Student: How does an antibody grip a site where greasy side chains on loops sit beside strands bearing polar and charged groups? The target is a WGR domain-containing protein from a Candidatus Competibacteraceae bacterium, and the binder is an Fv.

Target: MQSTPHTQPTTMIYAVDTWQHLRWHKDTRYYDAQLHQDLWGQWVLTCAWGRRNSKLGQVRHTPCETYQQGLDLLQATIKRRKQRGYVLVES

Starting design: VH: QVQLVQSGAEVRKPGASVKVSCKASGDSFRSRGLSWVRQAPGQGLEWMGSINLFIGLIAYAQKFQGRVTITADESTSTAYMELSSLRSEDTAIYYCARFDGKNGGYDSWGKGTLVTVSS VL: DIQMTQSPSTLSASIGDRVTITCRASEGDDYNFAWYQQKPGKAPKLLIYKYPNLDSGAPSRFSGSGSGTDFTLTISSLQPDDFATYYCQQRYYSTLTFGGGTKLEIK

Tutor: It has to cover the hydrophobic surface while giving buried polar groups partners. All structures and outcomes here are computed, not measured. Numbering is sequential along each chain, and residues without VH or VL belong to the target. At the start, CDR-H2 lies against Y14 and L39, CDR-H3 and CDR-L3 meet W40, and CDR-L3 also reaches the strands around H61.

Student: Would VH R32I with VH L53Y be a gain or a loss for binding?

Tutor: Neither one, by prediction, so the start remains the baseline. VH R32 in CDR-H1 only grazes I13, and isoleucine finds no lasting partner. Neither residue at VH 53, in CDR-H2, holds a contact, which probably explains the indifference.

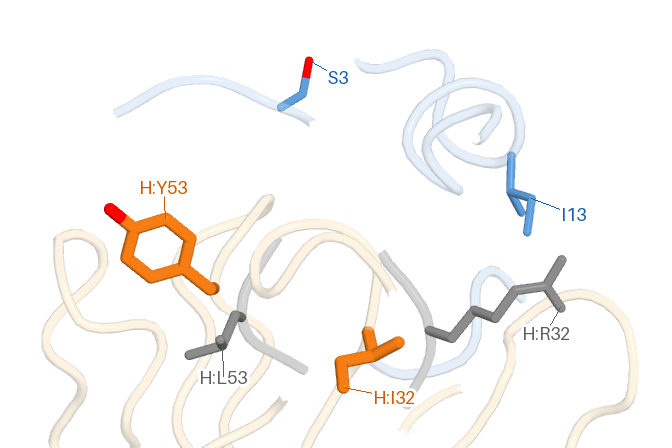
VH R32I and VH L53Y with target S3 and I13, showing old side chains in gray, new ones in orange and target residues in blue. In every panel, a dashed line is a polar contact in that particular model; the text goes by what most predictions agree on, which may be fewer bonds.

Student: Is VH G101F with VL S94D a neutral change?

Tutor: No, it's predicted to be beneficial, and this design becomes the baseline. In CDR-H3, glycine hardly reaches W40, whereas phenylalanine rests against both Y14 and W40. VH W47, VH S50 and the VL Y93 backbone also gain contacts with W40, while VH Y106 loses its hydrogen bond to it. VL 94 in CDR-L3 only brushes W40 either way. A ring bridging two target aromatics is the likelier cause, but the substitutions aren't separated.

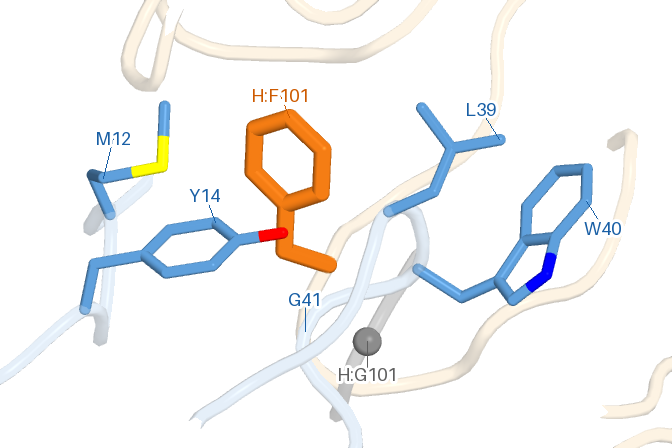
VH G101F with target Y14, L39 and W40.

Student: Will VL Y93T let the binder engage more strongly?

Tutor: No, less strongly in the model. This CDR-L3 tyrosine spreads across H36, D38, V44 and H61. Threonine keeps the backbone hydrogen bond to W40 but reaches only H61 on that patch, apparently too short to cover the strands.

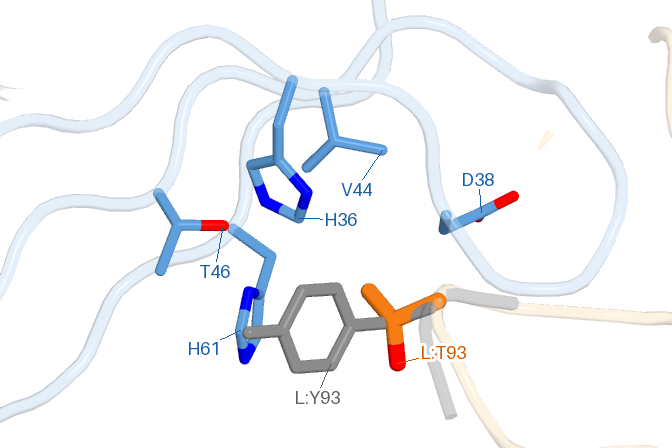
VL Y93T with target H36, D38, V44 and H61.

Student: Should VH N52L with VL R91F be avoided?

Tutor: Yes, predicted binding drops sharply. In the baseline, VH N52 in CDR-H2 hydrogen-bonds to Y14 and the L39 backbone, and VL R91 in CDR-L3 leans on W40. The variant can't be placed reliably, so its contacts are unknown. Leucine cannot form those hydrogen bonds, a plausible cost, though either substitution could be responsible.

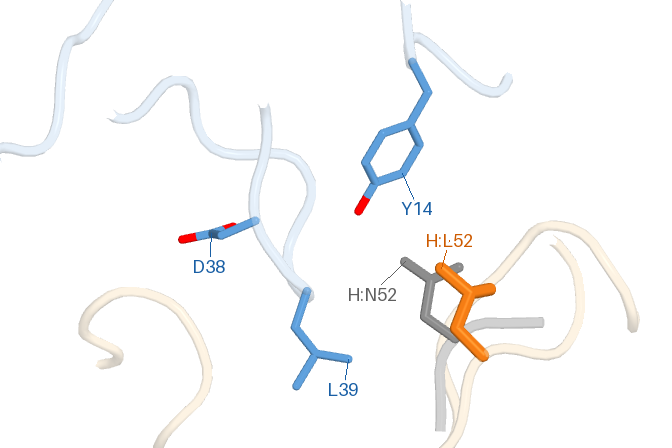
VH N52L, laid onto the earlier design's pose, with target Y14, D38 and L39.

Student: Is VH I55V with VH A59Y an improvement over the baseline?

Tutor: No, it's predicted to be a large step backward. Both lie in CDR-H2. The shorter valine keeps Y14 but loses W19, while tyrosine presses on L39, which alanine scarcely reaches. VL N32 gains a hydrogen bond to Q42. Lost hydrophobic cover or crowding near L39 could be to blame.

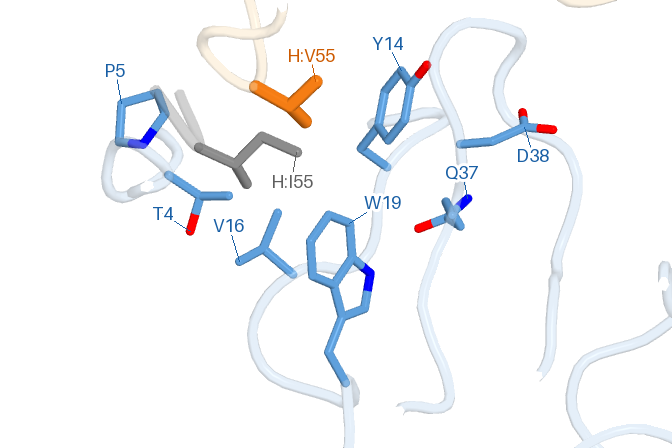
VH I55V with target Y14, V16 and W19.

Student: Would VH S31N be a gain or a loss?

Tutor: Neither is expected, and the baseline stays. This CDR-H1 serine touches T10, while asparagine has no stable contact, so that peripheral touch seems to be worth little.

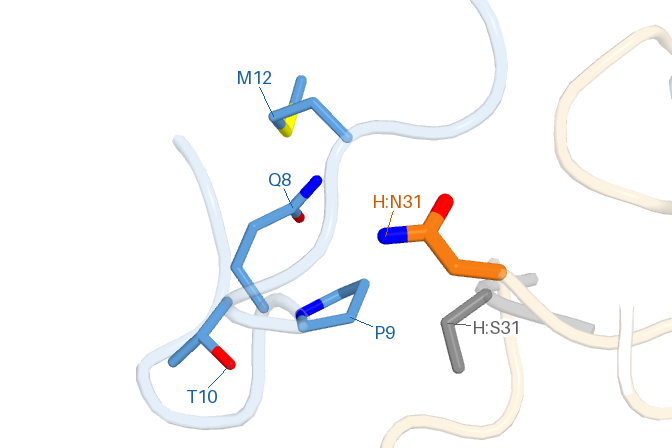
VH S31N with target Q8, P9, T10 and M12.

Student: Is VH A59F with VH F99Y neutral as far as binding goes?

Tutor: No, it's computed to be very detrimental. VH F59 now lies against L39, as does VH N52. VH Y99 in CDR-H3 keeps the W40 contact and adds a hydrogen bond to the L39 backbone, but VH W47 and VH S50 both lose W40. An aromatic at VH 59 again accompanies a large loss, suggesting limited room, though neither design isolates it.

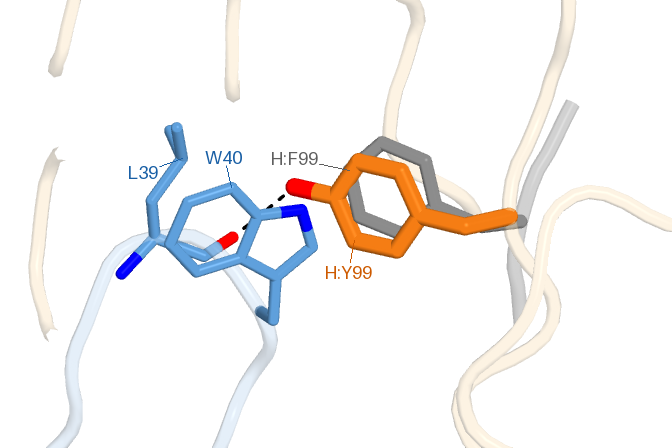
VH F99Y with target L39 and W40.

Student: Will VH S50G make the binder hold the target more strongly?

Tutor: No, less strongly, the prediction says. This CDR-H2 serine sits against W40, whereas glycine merely skims L39. The VL Y93 backbone loses its hydrogen bond to W40, and new contacts from VH W47 to L39 and VH Y106 to W40 don't compensate. The small side chain may help seat the target's tryptophan.

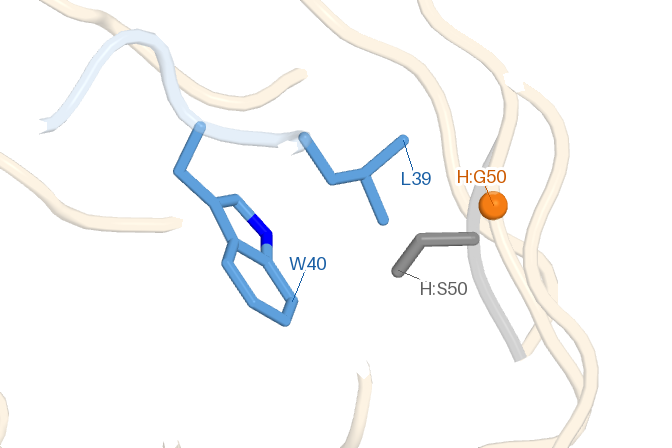
VH S50G with target L39 and W40.

Student: Should VH F99Y with VL R91F be avoided?

Tutor: Not necessarily; it's modelled as neutral, and isn't carried forward. VH Y99 stays on W40, and VL F91 extends arginine's W40 contact to D38 and L39. The binder shifts, gaining hydrogen bonds to D38 and Q42 but losing contacts that include VH F101 with Y14 and VL Y92 with P63. These may cancel. Tolerance of this pair also points suspicion at their earlier partners, VH A59F and VH N52L.

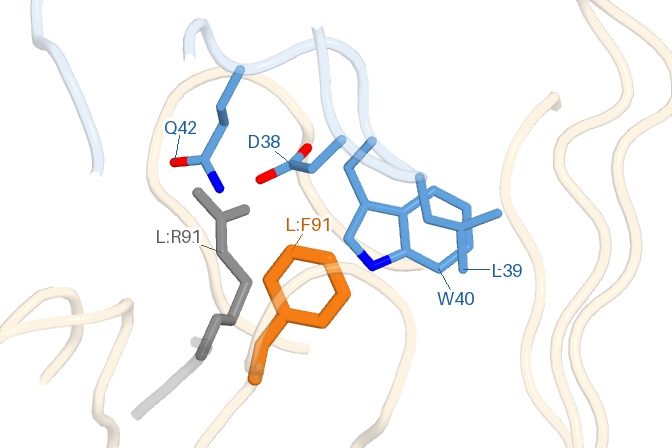
VL R91F with target D38, L39, W40 and Q42.

Student: Is the VL Y93D design an improvement over the baseline?

Tutor: No, a predicted step backward. Like threonine, aspartate keeps H61 and the backbone bond to W40 but gives up H36, D38 and V44. Its charge may be unwelcome near D38, but the missing ring would explain both results.

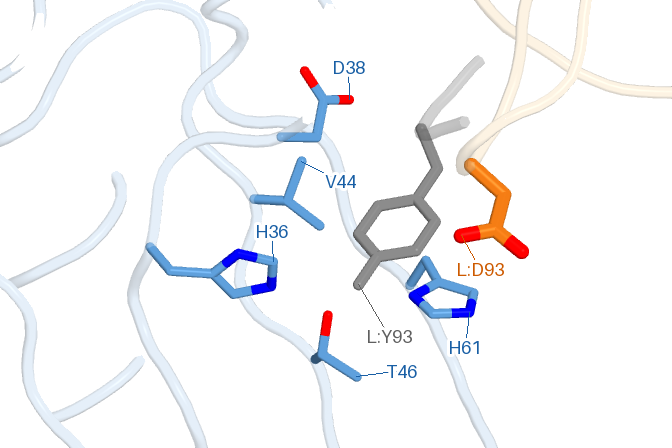
VL Y93D with target H36, D38, V44 and H61.

Student: Would VL D29P with VL L96I be a gain or a loss?

Tutor: A loss, as computed. In CDR-L1, aspartate rests on P63, while proline only grazes it and H61. In CDR-L3, isoleucine loses leucine's contact with W40. The binder shifts, and although VL R91 gains a salt bridge to D38, VH F101 leaves Y14 and VH W47 leaves W40. Either proline's rigidity or isoleucine's different branching might disturb the fit.

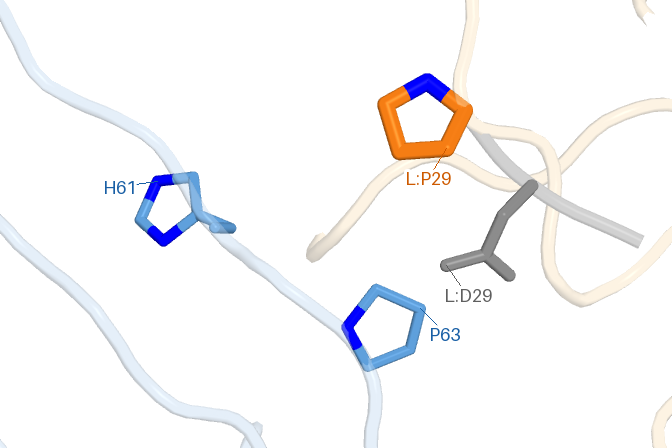
VL D29P with target H61 and P63.

Student: Is VH F54A with VL Y93H a neutral change?

Tutor: No, it's detrimental in the prediction. Alanine in CDR-H2 still touches Y14, with less surface to offer than phenylalanine. Histidine adds a hydrogen bond to H61 but loses H36, D38 and V44. That matches the other replacements of VL Y93, although VH F54A may contribute.

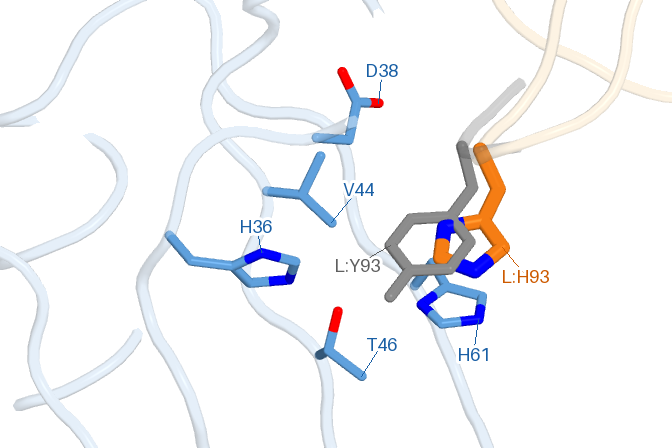
VL Y93H with target H36, D38, V44 and H61.

Student: Will VL D29I let the binder engage more strongly?

Tutor: No, it's expected to bind about as strongly, so the baseline stands. Isoleucine rests on P63 just as aspartate does, suggesting that this contact cares little about charge.

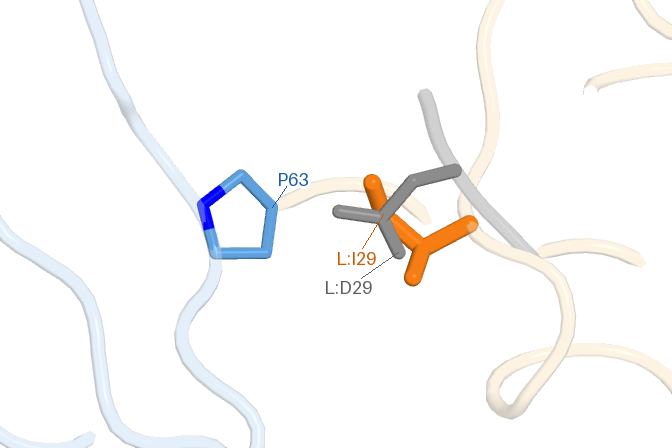
VL D29I with target P63.

Student: Should VH G33P be avoided?

Tutor: No, it boosts predicted binding and joins the baseline. This CDR-H1 glycine has no persistent contact, while proline sets its ring against L39. VH N52 also closes on L39, and VL N32 hydrogen-bonds to Q42. Added hydrophobic cover, and perhaps a stiffer loop, seem to outweigh VL D94 now lying near the similarly charged D38.

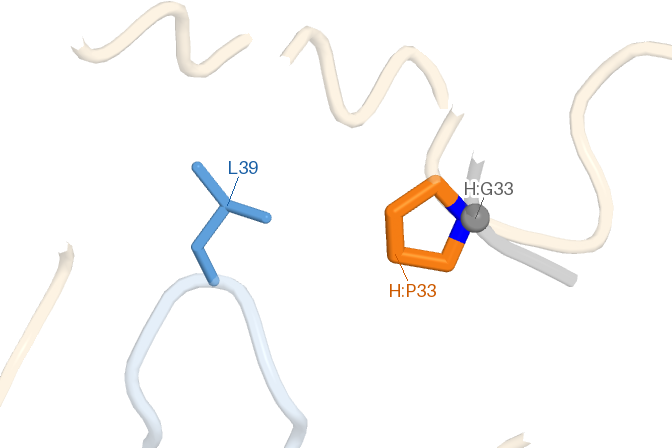
VH G33P with target L39.

Student: Is VH N52W with VH F99I an improvement over that baseline?

Tutor: No, it's modelled as a major step backward. Tryptophan touches L39 and G41 but forfeits asparagine's hydrogen bonds to Y14 and the L39 backbone. VH I99 still meets W40, but the binder shifts and VL D94 loses its hold on L39. Both designs replacing VH N52 fare badly, suggesting that its small polar group matters, though each carries a second substitution.

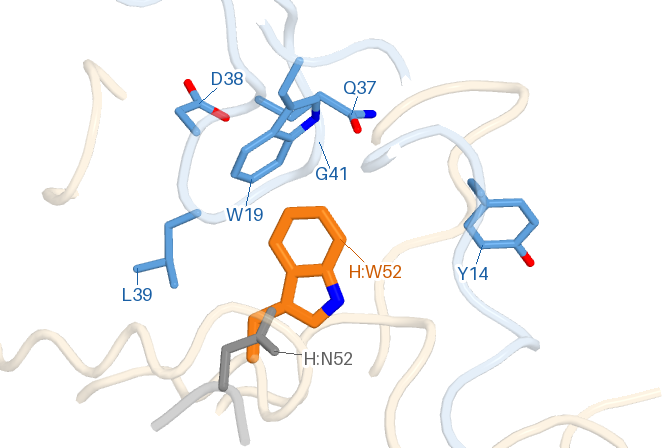
VH N52W with target Y14, L39 and G41.

Student: Would VH F99Y with VH Y106W be a gain or a loss?

Tutor: Neither one, by prediction, so it isn't kept. VH Y99 remains on W40, and tryptophan at VH 106, also in CDR-H3, turns a glancing touch of W40 into fuller contact. Meanwhile VH W47 loses W40 and VL N32 loses its bond to Q42, possibly an even trade.

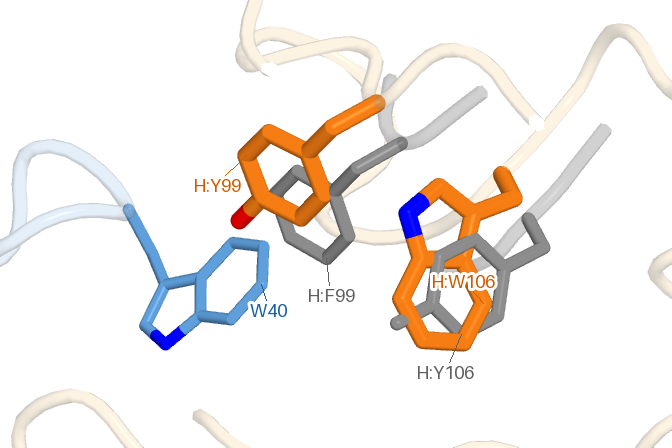
VH F99Y and VH Y106W with target W40.

Student: Which design is best overall?

Tutor: The one carrying VH G33P, VH G101F and VL S94D. It is predicted to bind far better than the start, with moderate confidence in the modelled interface.

Final design: VH: QVQLVQSGAEVRKPGASVKVSCKASGDSFRSRPLSWVRQAPGQGLEWMGSINLFIGLIAYAQKFQGRVTITADESTSTAYMELSSLRSEDTAIYYCARFDFKNGGYDSWGKGTLVTVSS VL: DIQMTQSPSTLSASIGDRVTITCRASEGDDYNFAWYQQKPGKAPKLLIYKYPNLDSGAPSRFSGSGSGTDFTLTISSLQPDDFATYYCQQRYYDTLTFGGGTKLEIK

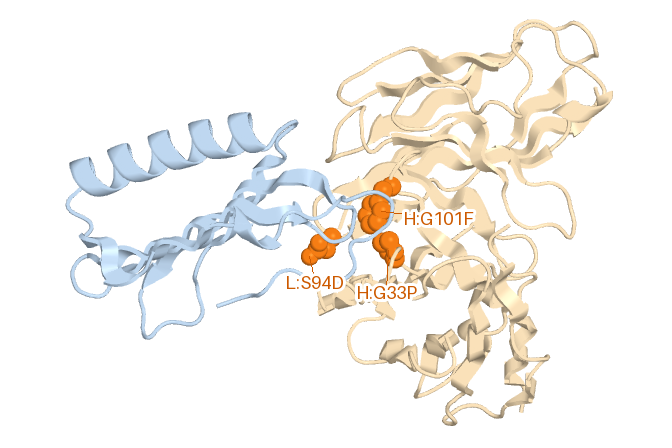
The final complex, with the target in pale blue, the binder in pale orange and side chains that differ from the start as orange spheres.

Student: So what does this target want from a binder?

Tutor: The predictions favor snug hydrophobic cover of Y14, L39 and W40. That means proline at VH 33 against L39 and, probably, an aromatic at VH 101 spanning Y14 and W40. VH W47, VH S50, VH F99, VL R91 and VL L96 line the area around L39 and W40, while VH I55 covers Y14 and W19. They also favor asparagine at VH 52 for its hydrogen bonds, and tyrosine at VL 93 for its reach across the strands.

They argue against smaller residues at VL 93 and glycine at VH 50. Less certainly, because the evidence comes from paired substitutions, they disfavor aromatics at VH 59 and hydrophobic replacements at VH 52. The substitutions at VH 31, 32 and 53 make little predicted difference, and extra contacts seem to offer little when they displace existing ones.